# Designing an antibody Fv against Cas2

A loop methionine flanked by two glutamates marked this site on the CRISPR-associated endoribonuclease Cas2. A neighboring helix and a second loop completed the surface. All structures and binding outcomes here were computed, and none was checked by experiment.

Target sequence: MLVLVVYDINTKFKHGEKRLLKIGQKCHSYGRRVQNSTYECIVDQSEYLKLKKAILDIIEMEVDSVRFYNLGKNYRTKIEVYGLDNGIDVDDNLIF

Starting Fv: VH: QVQLQESGPGLVKPSETLSLTCTVSGFEIDDYLLHWVRQAPGKGLEWLGVILDIDKSFYNTPFTSRLTISVDTSKNQFSLKLSSVTAADTAVYYCARSKSRKLDHWGQGTLVTVSS VL: EIVLTQSPDFQSVTPKEKVTITCRASQSVLILLHWYQQKPDQSPKLLIKHADILESGIPSRFSGSGSGTDFTLTINSLEAEDAATYYCQQGFKKPLTFGQGTKLEIK

The predicted pose of the binder on its target:
């Protein structure tokens, strides 16, 4: 199934830049970055729970937010892309 | 090694202000939020509040008019002031740290008795 | 505020037995439910985070389960040192709240 992970990390609060990097690294293990703070992750249920718990252990809930959108197994018909498609980033050193 | 240690007077008179200090070591204070929790004798745990930074705190509803939590990062200390105390404020007071609203390290606690 | 109701309030138990403690939330807390152990005259200690993940250094005889409103702490083979009061805590909404506690004593 595809899970869309969308996050907004307060980089100005309590090592927020480090949290942002860690969340991106966790998401990258399961998927690809499609926008600045948005990953499309291909996971089964066990992998989804592991990813979710890892992200929850990183964020600071008072200042950060994360959303998980489960698009299911038949996700391709639910996604339309217009303009530049950033889903494949050949320059990984720019990914957070 | 992570340490939190409460300090302050063990006896406070009714109507006065209870004042406690928590001294921390062994971790970066900027990686965690700092909380006060209390436990009346023989009772359960009651969350008092959290401090995010020098000018932002959240207090549990019953305490919003009486409670102030502050931090002095240069001294690795944060403090609690609870005004207008009564016998109902007699408790063991704990400081604790959190990440993601989990309290993973606690001080040893200090008993504060409110009595004439 | 979110009320957490534990069951039982008290249990007298024999070593090596399996012990089950429940925590029910007044509304869903998703998986943001944590368990603490408080031994006599000590401060609480985090045992289990996110419903089912053991904190580092916690013996494997402890386990957790649940999501939403219903959660369980299990001790699969009770040791004498496990005599303590156990609290659940939700981290979903402020104010942070604790269950009323479950006291385990050794027979």
């Amino acid at each position: 199934m595809l899970v869309l992970v969308v996050y907004d990390i307060n980089t100005k609060f309590k090592h927020g830049e480090k949290r942002l990097l860690k969340i991106g690294q966790k998401c990258h293990s399961y998927g690809r970055r499609v926008q600045n703070s948005t990953y499309e992750c291909i996971v089964d249920q066990s992998e989804y729970l592991k990813l979710k718990k890892a992200i929850l252990d990183i964020i600071e809930m008072e200042v950060d937010s994360v959303r998980f959108y489960n698009l299911g197994k038949n996700y391709r018909t639910k996604i339309e892309v217009y303009g530049l498609d950033n889903g494949i980033d050949v320059d990984d050193n720019l990914i957070f | 090694q992570v340490q939190l240690q409460e300090s302050g007077p063990g006896l406070v008179k009714p109507s006065e202000t209870l004042s406690l200090t928590c001294t921390v070591s062994g971790f970066e204070i900027d990686d965690y939020l700092l909380h006060w929790v209390r436990q009346a004798p023989g009772k359960g745990l009651e969350w008092l509040g959290v401090i995010l930074d020098i000018d932002k705190s959240f207090y549990n509803t019953p305490f919003t008019s009486r409670l102030t939590i502050s931090v002095d990062t240069s001294k690795n200390q944060f403090s609690l002031k609870l005004s207008s105390v009564t016998a109902a404020d007699t408790a063991v007071y704990y400081c604790a740290r959190s990440k993601s609203r989990k309290l993973d390290h606690w001080g040893q606690g200090t008993l504060v008795t409110v009595s004439s | 505020e979110i009320v957490l109701t534990q069951s039982p309030d008290f249990q007298s138990v024999t070593p090596k037995e399996k012990v089950t403690i429940t925590c029910r939330a007044s509304q869903s807390v998703l998986i943001l439910l944590h368990w603490y152990q408080q031994k006599p005259d000590q401060s609480p200690k985090l045992l289990i985070k996110h419903a089912d993940i053991l904190e580092s250094g916690i013996p494997s005889r402890f386990s957790g389960s649940g999501s939403g409103t219903d959660f369980t702490l299990t001790i699969n083979s009770l040791e004498a040192e496990d005599a303590a009061t156990y609290y659940c805590q939700q981290g979903f909404k402020k104010p942070l709240t604790f269950g009323q506690g479950t006291k385990l004593e050794i027979k």

Binder residues are labeled heavy or light and numbered sequentially along each chain; unlabeled residues belong to Cas2. Each variant was made from the best design so far, called the parent, which changed only where stated.

## Contacts with the two target loops

Heavy Glu28Gln + Arg101Glu changed a CDR-H1 residue with no steady contact and a CDR-H3 arginine that lay against Met61 and paired with Glu62. In the parent, these edits seemed highly unfavorable to predicted binding. No reliable pose emerged, plausibly because the new glutamate was repelled by Glu62.

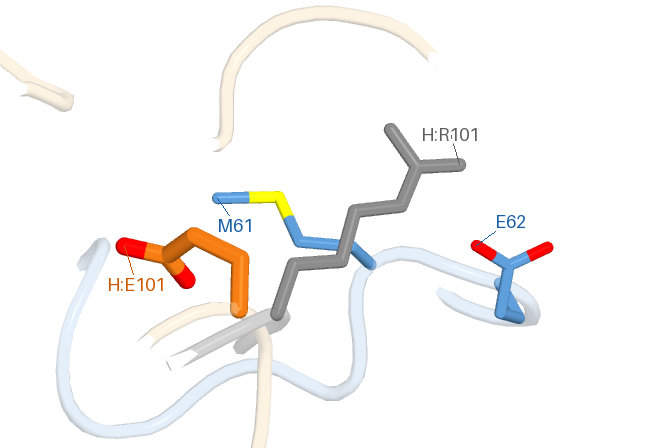
Heavy Arg101Glu is shown with the old side chain gray, the new one orange, and target Met61 and Glu62 blue. Here and below, any dashes link polar atoms that lie close in one sampled model; a bond that most other predictions lack is treated as absent in the text.

Heavy Asp30Trp + Asp53Phe replaced aspartates that grazed Lys14 and His15, and Phe13, respectively. The pair tended to worsen modelled binding greatly. The Fv could not be placed confidently, perhaps because two aromatic rings crowded this loop.

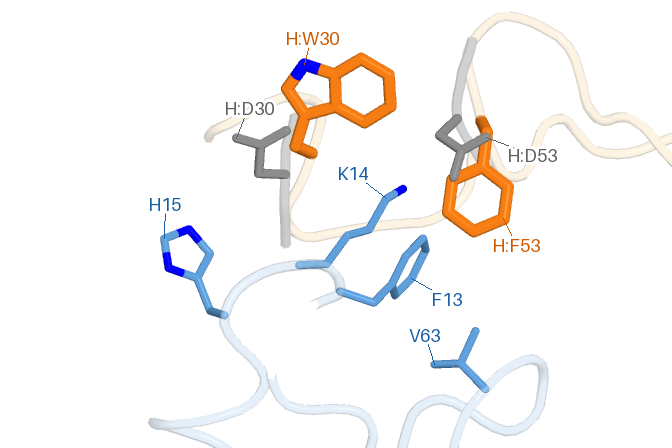
Heavy Asp30Trp + Asp53Phe is shown with target Phe13, Lys14, His15 and Val63.

Light Leu32Phe + Gly91Ile enlarged a leucine resting on Met61 and a glycine just within its reach. With both included, the binder was expected to fall far short of the parent. Its pose was uncertain, and the added bulk may have left Met61 too little room.

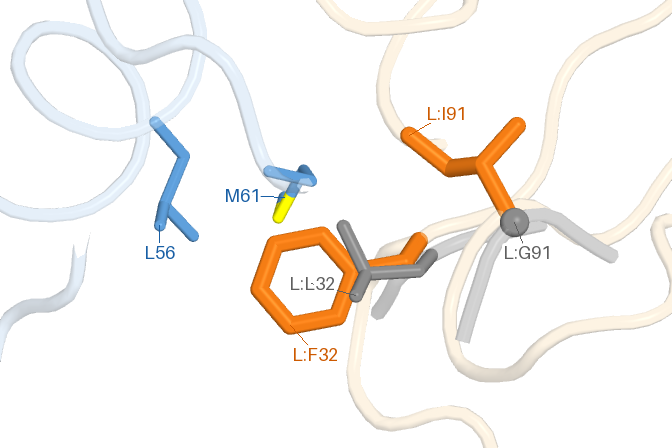
Light Leu32Phe + Gly91Ile is shown with target Leu56 and Met61.

## Along the target helix

Light Ala51Val altered a CDR-L2 residue without steady target contact. Predicted binding improved, and this variant became the parent. The valine made no steady contact either, although heavy Asp31 gained a hydrogen bond to His15. The local contacts did not explain the gain.

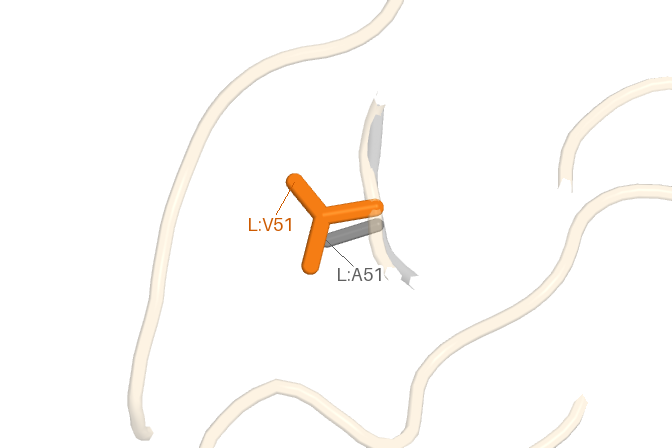
Light Ala51Val is shown with no target residue near enough to draw.

Heavy Ser100Asp + light His50Leu changed a serine that hydrogen-bonded to the backbone of Leu56 and Ile59 and touched Met61, along with a histidine lying against Lys53 and Leu56. The combination seemed strongly unfavorable to computed binding and gave no dependable pose. Aspartate cannot normally donate a hydrogen bond as serine does, which may have contributed.

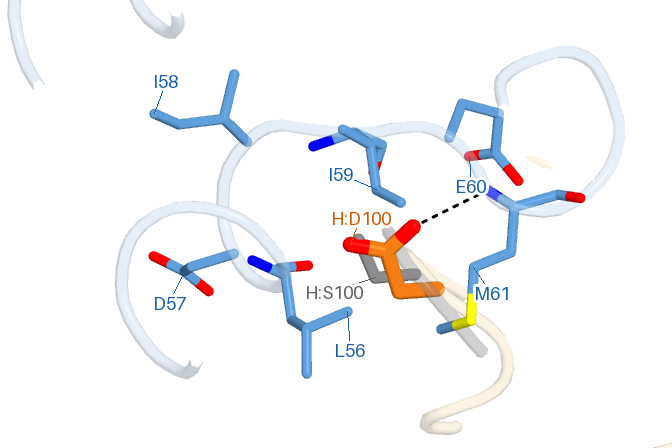
Heavy Ser100Asp is shown with target Leu56 through Met61.

Heavy Asp30Gly + light Ile31Arg removed the aspartate beside Lys14 and His15 and an isoleucine nestled against Lys52, Lys53 and Leu56. These edits tended to weaken predicted binding sharply. The pose was unresolved, possibly because arginine brought positive charge next to two target lysines.

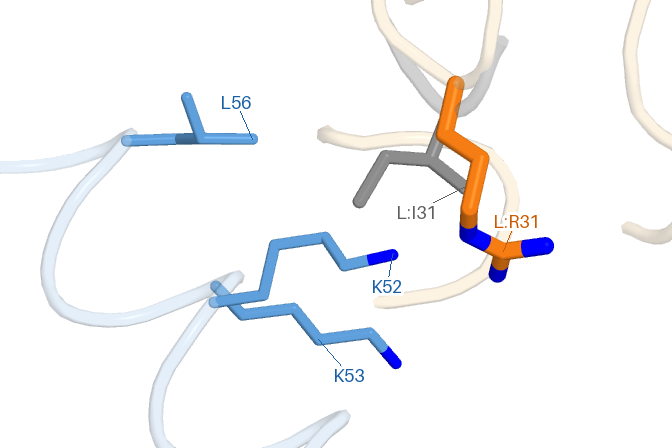
Light Ile31Arg is shown with target Lys52, Lys53 and Leu56.

Heavy Ser100Met changed only the serine bonded to the backbone of Leu56 and Ile59. With this edit, the binder was predicted to underperform the parent badly. No trustworthy complex formed, suggesting that the end of the helix needed a small hydrogen-bond donor, which neither methionine nor aspartate supplied.

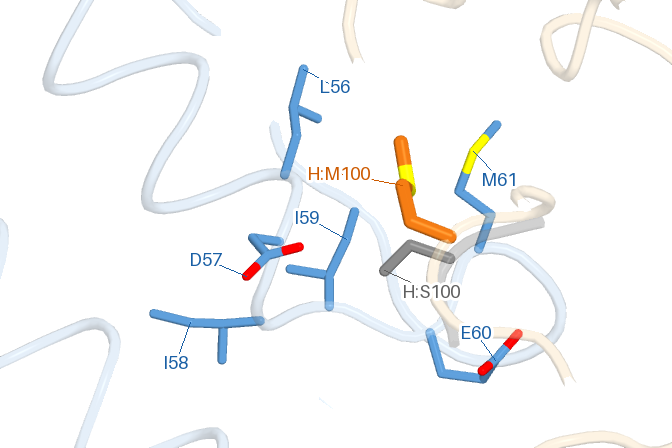
Heavy Ser100Met is shown with target Leu56 through Met61.

## Around the Phe13 loop

Heavy Leu33Lys replaced a CDR-H1 leucine that touched Phe13, Lys14, Glu60 and Glu62. Modelled binding suffered severely, leaving no reliable pose. Despite the nearby glutamates, this position probably needed nonpolar packing between the two loops more than a positive charge.

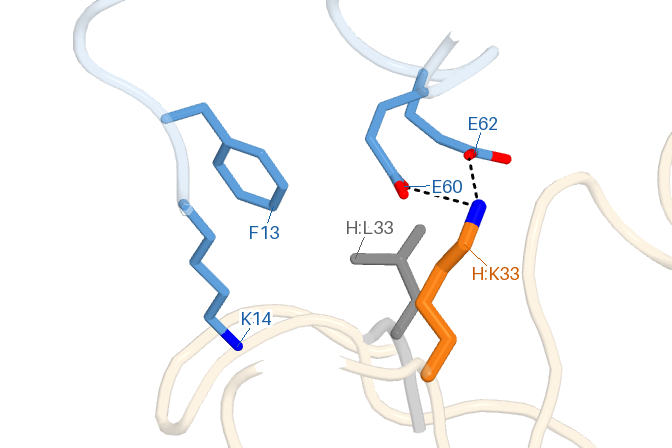
Heavy Leu33Lys is shown with target Phe13, Lys14, Glu60 and Glu62.

Heavy Asp53Pro + Phe58Val altered CDR-H2 residues that brushed Phe13 and Glu62, respectively. In the parent, the pair seemed unfavorable to predicted binding. The proline settled against Phe13, while the valine had no steady contact. Heavy Asp30 gained a salt bridge to Lys14, but heavy Ile29 and Tyr32 lost their backbone hydrogen bonds to it, and heavy Leu33 came off Phe13. Those losses likely outweighed the gains.

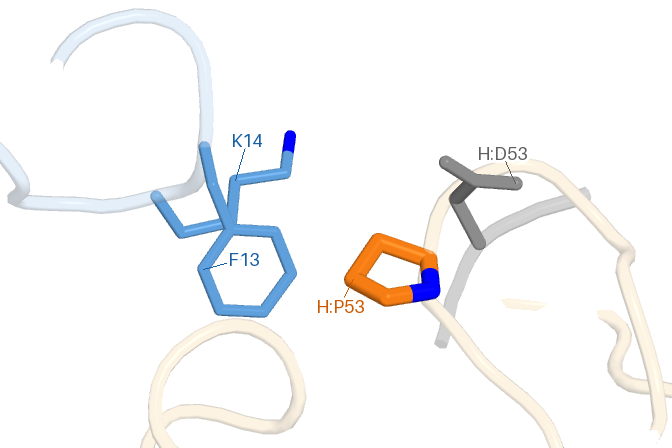
Heavy Asp53Pro is shown with target Phe13 and Lys14.

Heavy Asp30Glu lengthened the acid at the fringe of Lys14 and His15. It tended to leave computed binding alone and was not kept. The glutamate rested against His15, apparently adding little at this rim.

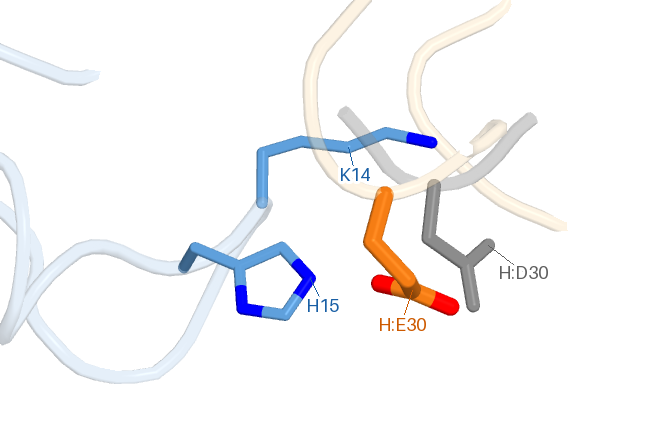
Heavy Asp30Glu is shown with target Lys14 and His15.

## The stretch from Asp57 to Glu62

Heavy Arg101Thr + Lys102Arg changed the arginine on Met61 and Glu62 and a lysine paired with Asp57. With both edits, the binder was expected to trail the parent by far, and its pose was uncertain. Since heavy position 102 stayed positive, losing the Glu62 salt bridge and Met61 packing was the likelier cause.

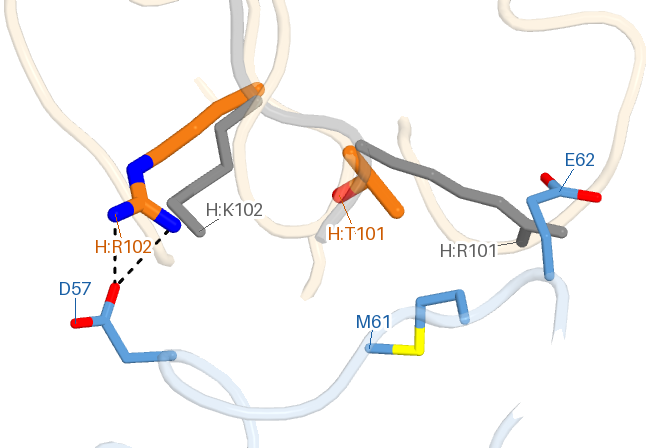
Heavy Arg101Thr + Lys102Arg is shown with target Asp57, Met61 and Glu62.

Heavy Asp30Tyr + Arg101Ile replaced that same arginine and the aspartate bordering Lys14 and His15. Predicted binding suffered greatly, with no credible placement. Isoleucine could in principle pack against Met61, but it offered Glu62 no charge, which may have mattered.

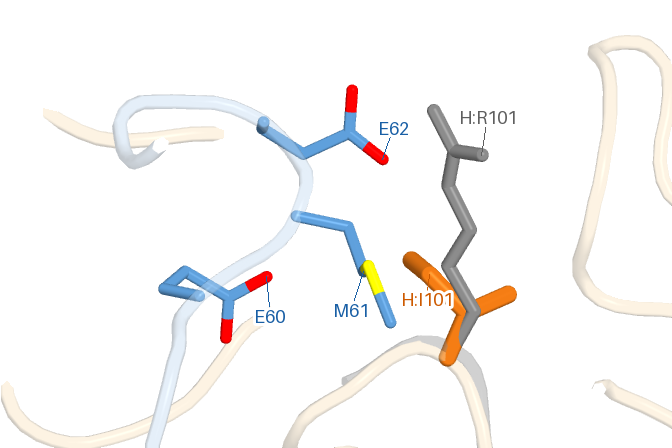
Heavy Arg101Ile is laid onto the parent's pose, with target Glu60, Met61 and Glu62.

Heavy Leu52Tyr + Arg101Lys changed the arginine again, together with a CDR-H2 leucine touching Phe13 and Glu62. The pair seemed very unfavorable to modelled binding and yielded no reliable pose. Keeping the charge was not enough here: tyrosine may have crowded Phe13, or lysine may have lacked arginine's reach and flat packing surface.

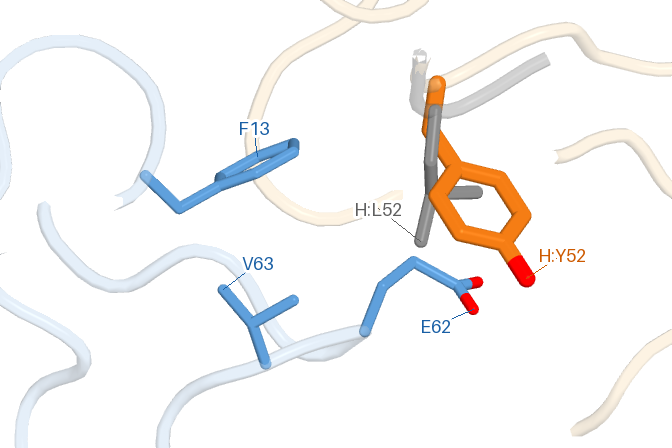
Heavy Leu52Tyr is shown with target Phe13, Glu62 and Val63.

Heavy Lys99His + light Lys94Arg replaced one lysine that skimmed Glu60 and another paired with Glu62. The edits tended to improve predicted binding, and both were carried forward. The histidine hydrogen-bonded to Glu60 and the backbone of Asp57, Ile58 and Ile59, while the arginine kept the salt bridge. Heavy Ser100 gained a backbone hydrogen bond to Glu60, and heavy Ile29 lost its bond to Lys14. The new network at the helix end probably helped, though neither edit was tested alone.

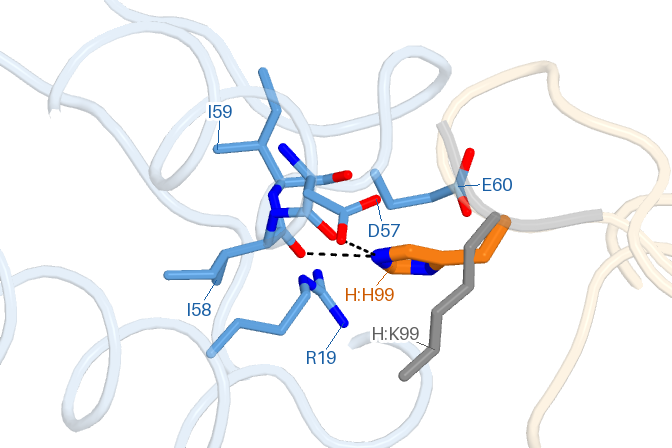
Heavy Lys99His is shown with target Arg19 and Asp57 through Glu60.

Heavy Ile29Val + light Leu32Val trimmed an isoleucine marginally touching Lys14 and the leucine on Met61. With both included, the binder was predicted to outbind the parent and replaced it. Both valines kept those contacts, and heavy Asp31 lost its hydrogen bond to His15. The contacts offered no clear explanation, although more room for Met61 would fit the earlier phenylalanine result.

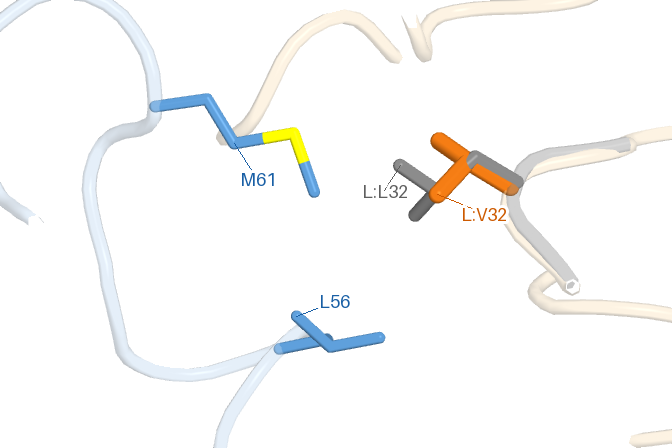
Light Leu32Val is shown with target Leu56 and Met61.

Heavy Val29Phe + light Arg94His revisited the valine near Lys14 and the arginine paired with Glu62. Computed binding was essentially unaffected, so the parent stayed. The phenylalanine made a backbone hydrogen bond to Lys14, while heavy Asp30 and Leu52 lost theirs. The histidine touched and hydrogen-bonded to Glu62, and CDR-H1 gained contacts with His15. These exchanges apparently balanced out.

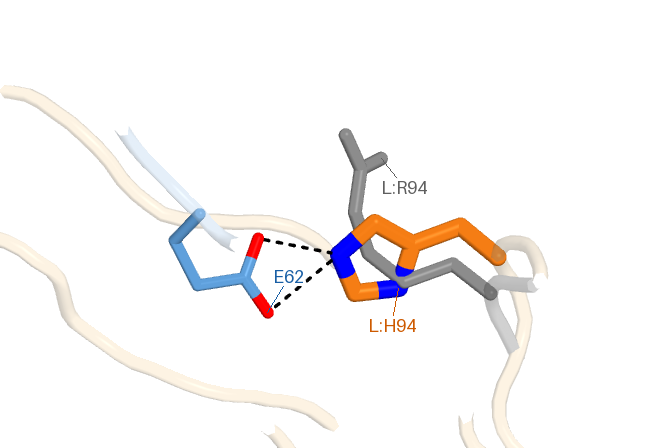
Light Arg94His is shown with target Glu62.

## The edges of the interface

Heavy Leu34His + Asp104Tyr changed two residues lacking steady target contact. The pair seemed favorable to predicted binding and entered the parent. The tyrosine hydrogen-bonded to Asp57, while the histidine made no steady contact. Heavy His99 and Arg101 added packing against Glu60 and Glu62, respectively, and heavy Ser100 traded the backbone of Leu56 for that of Met61. Replacing an acid with a donor near Asp57 plausibly helped, though the histidine could have acted indirectly.

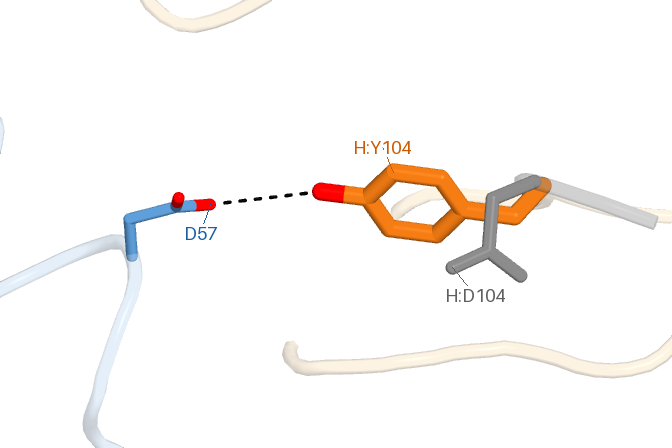
Heavy Asp104Tyr is shown with target Asp57.

Heavy Glu28Ser + light Phe92Ile also changed two residues without steady contact. The edits tended to leave modelled binding alone and were not kept. Neither new residue engaged Cas2, and the contacts gained elsewhere, heavy Asp31 with His15 and light Ile31 with Leu49, apparently counted for little.

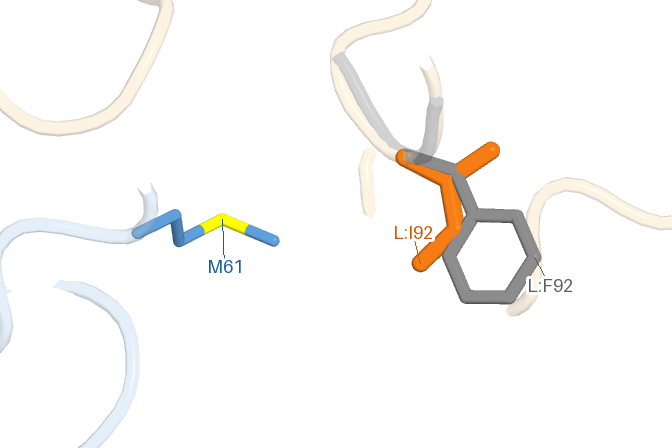
Light Phe92Ile is shown with target Met61.

## The whole interface

The best design carried heavy Ile29Val + Leu34His + Lys99His + Asp104Tyr and light Leu32Val + Ala51Val + Lys94Arg. Its predicted binding was far better than that of the starting Fv, and its interface was modelled with confidence.

Final Fv: VH: QVQLQESGPGLVKPSETLSLTCTVSGFEVDDYLHHWVRQAPGKGLEWLGVILDIDKSFYNTPFTSRLTISVDTSKNQFSLKLSSVTAADTAVYYCARSHSRKLYHWGQGTLVTVSS VL: EIVLTQSPDFQSVTPKEKVTITCRASQSVLIVLHWYQQKPDQSPKLLIKHVDILESGIPSRFSGSGSGTDFTLTINSLEAEDAATYYCQQGFKRPLTFGQGTKLEIK

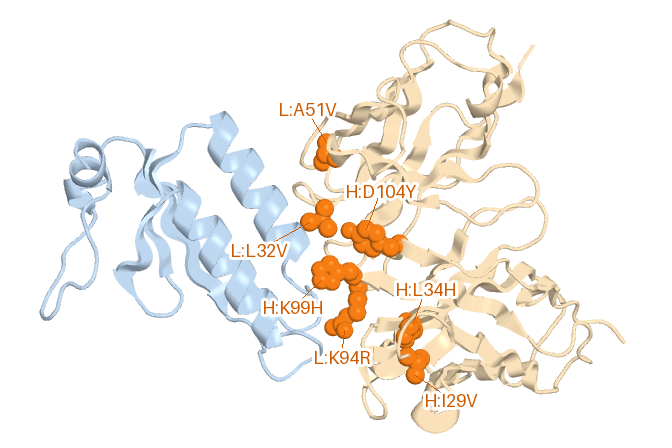
The final complex is shown with Cas2 pale blue, the Fv pale orange, and side chains that differ from the start as orange spheres.

The predictions favored a CDR-H3 that hydrogen-bonded to the helix end and the following loop, using histidine at heavy 99, a small serine at heavy 100 and tyrosine at heavy 104. Arginines at heavy 101 and light 94 paired with Glu62. Aliphatic side chains supplied much of the packing: heavy Leu33 and Leu52 against Phe13, light Ile31 along the helix, and light Val32 beside Met61. Light Lys49 and Asp52, never edited, complemented Asp57 and Lys53.

The predictions most directly disfavored methionine at heavy 100 and lysine at heavy 33. On the less specific evidence of paired edits, they also argued against replacing heavy Arg101, adding bulk around Met61 or Phe13, and placing positive charge beside the lysines of the target helix.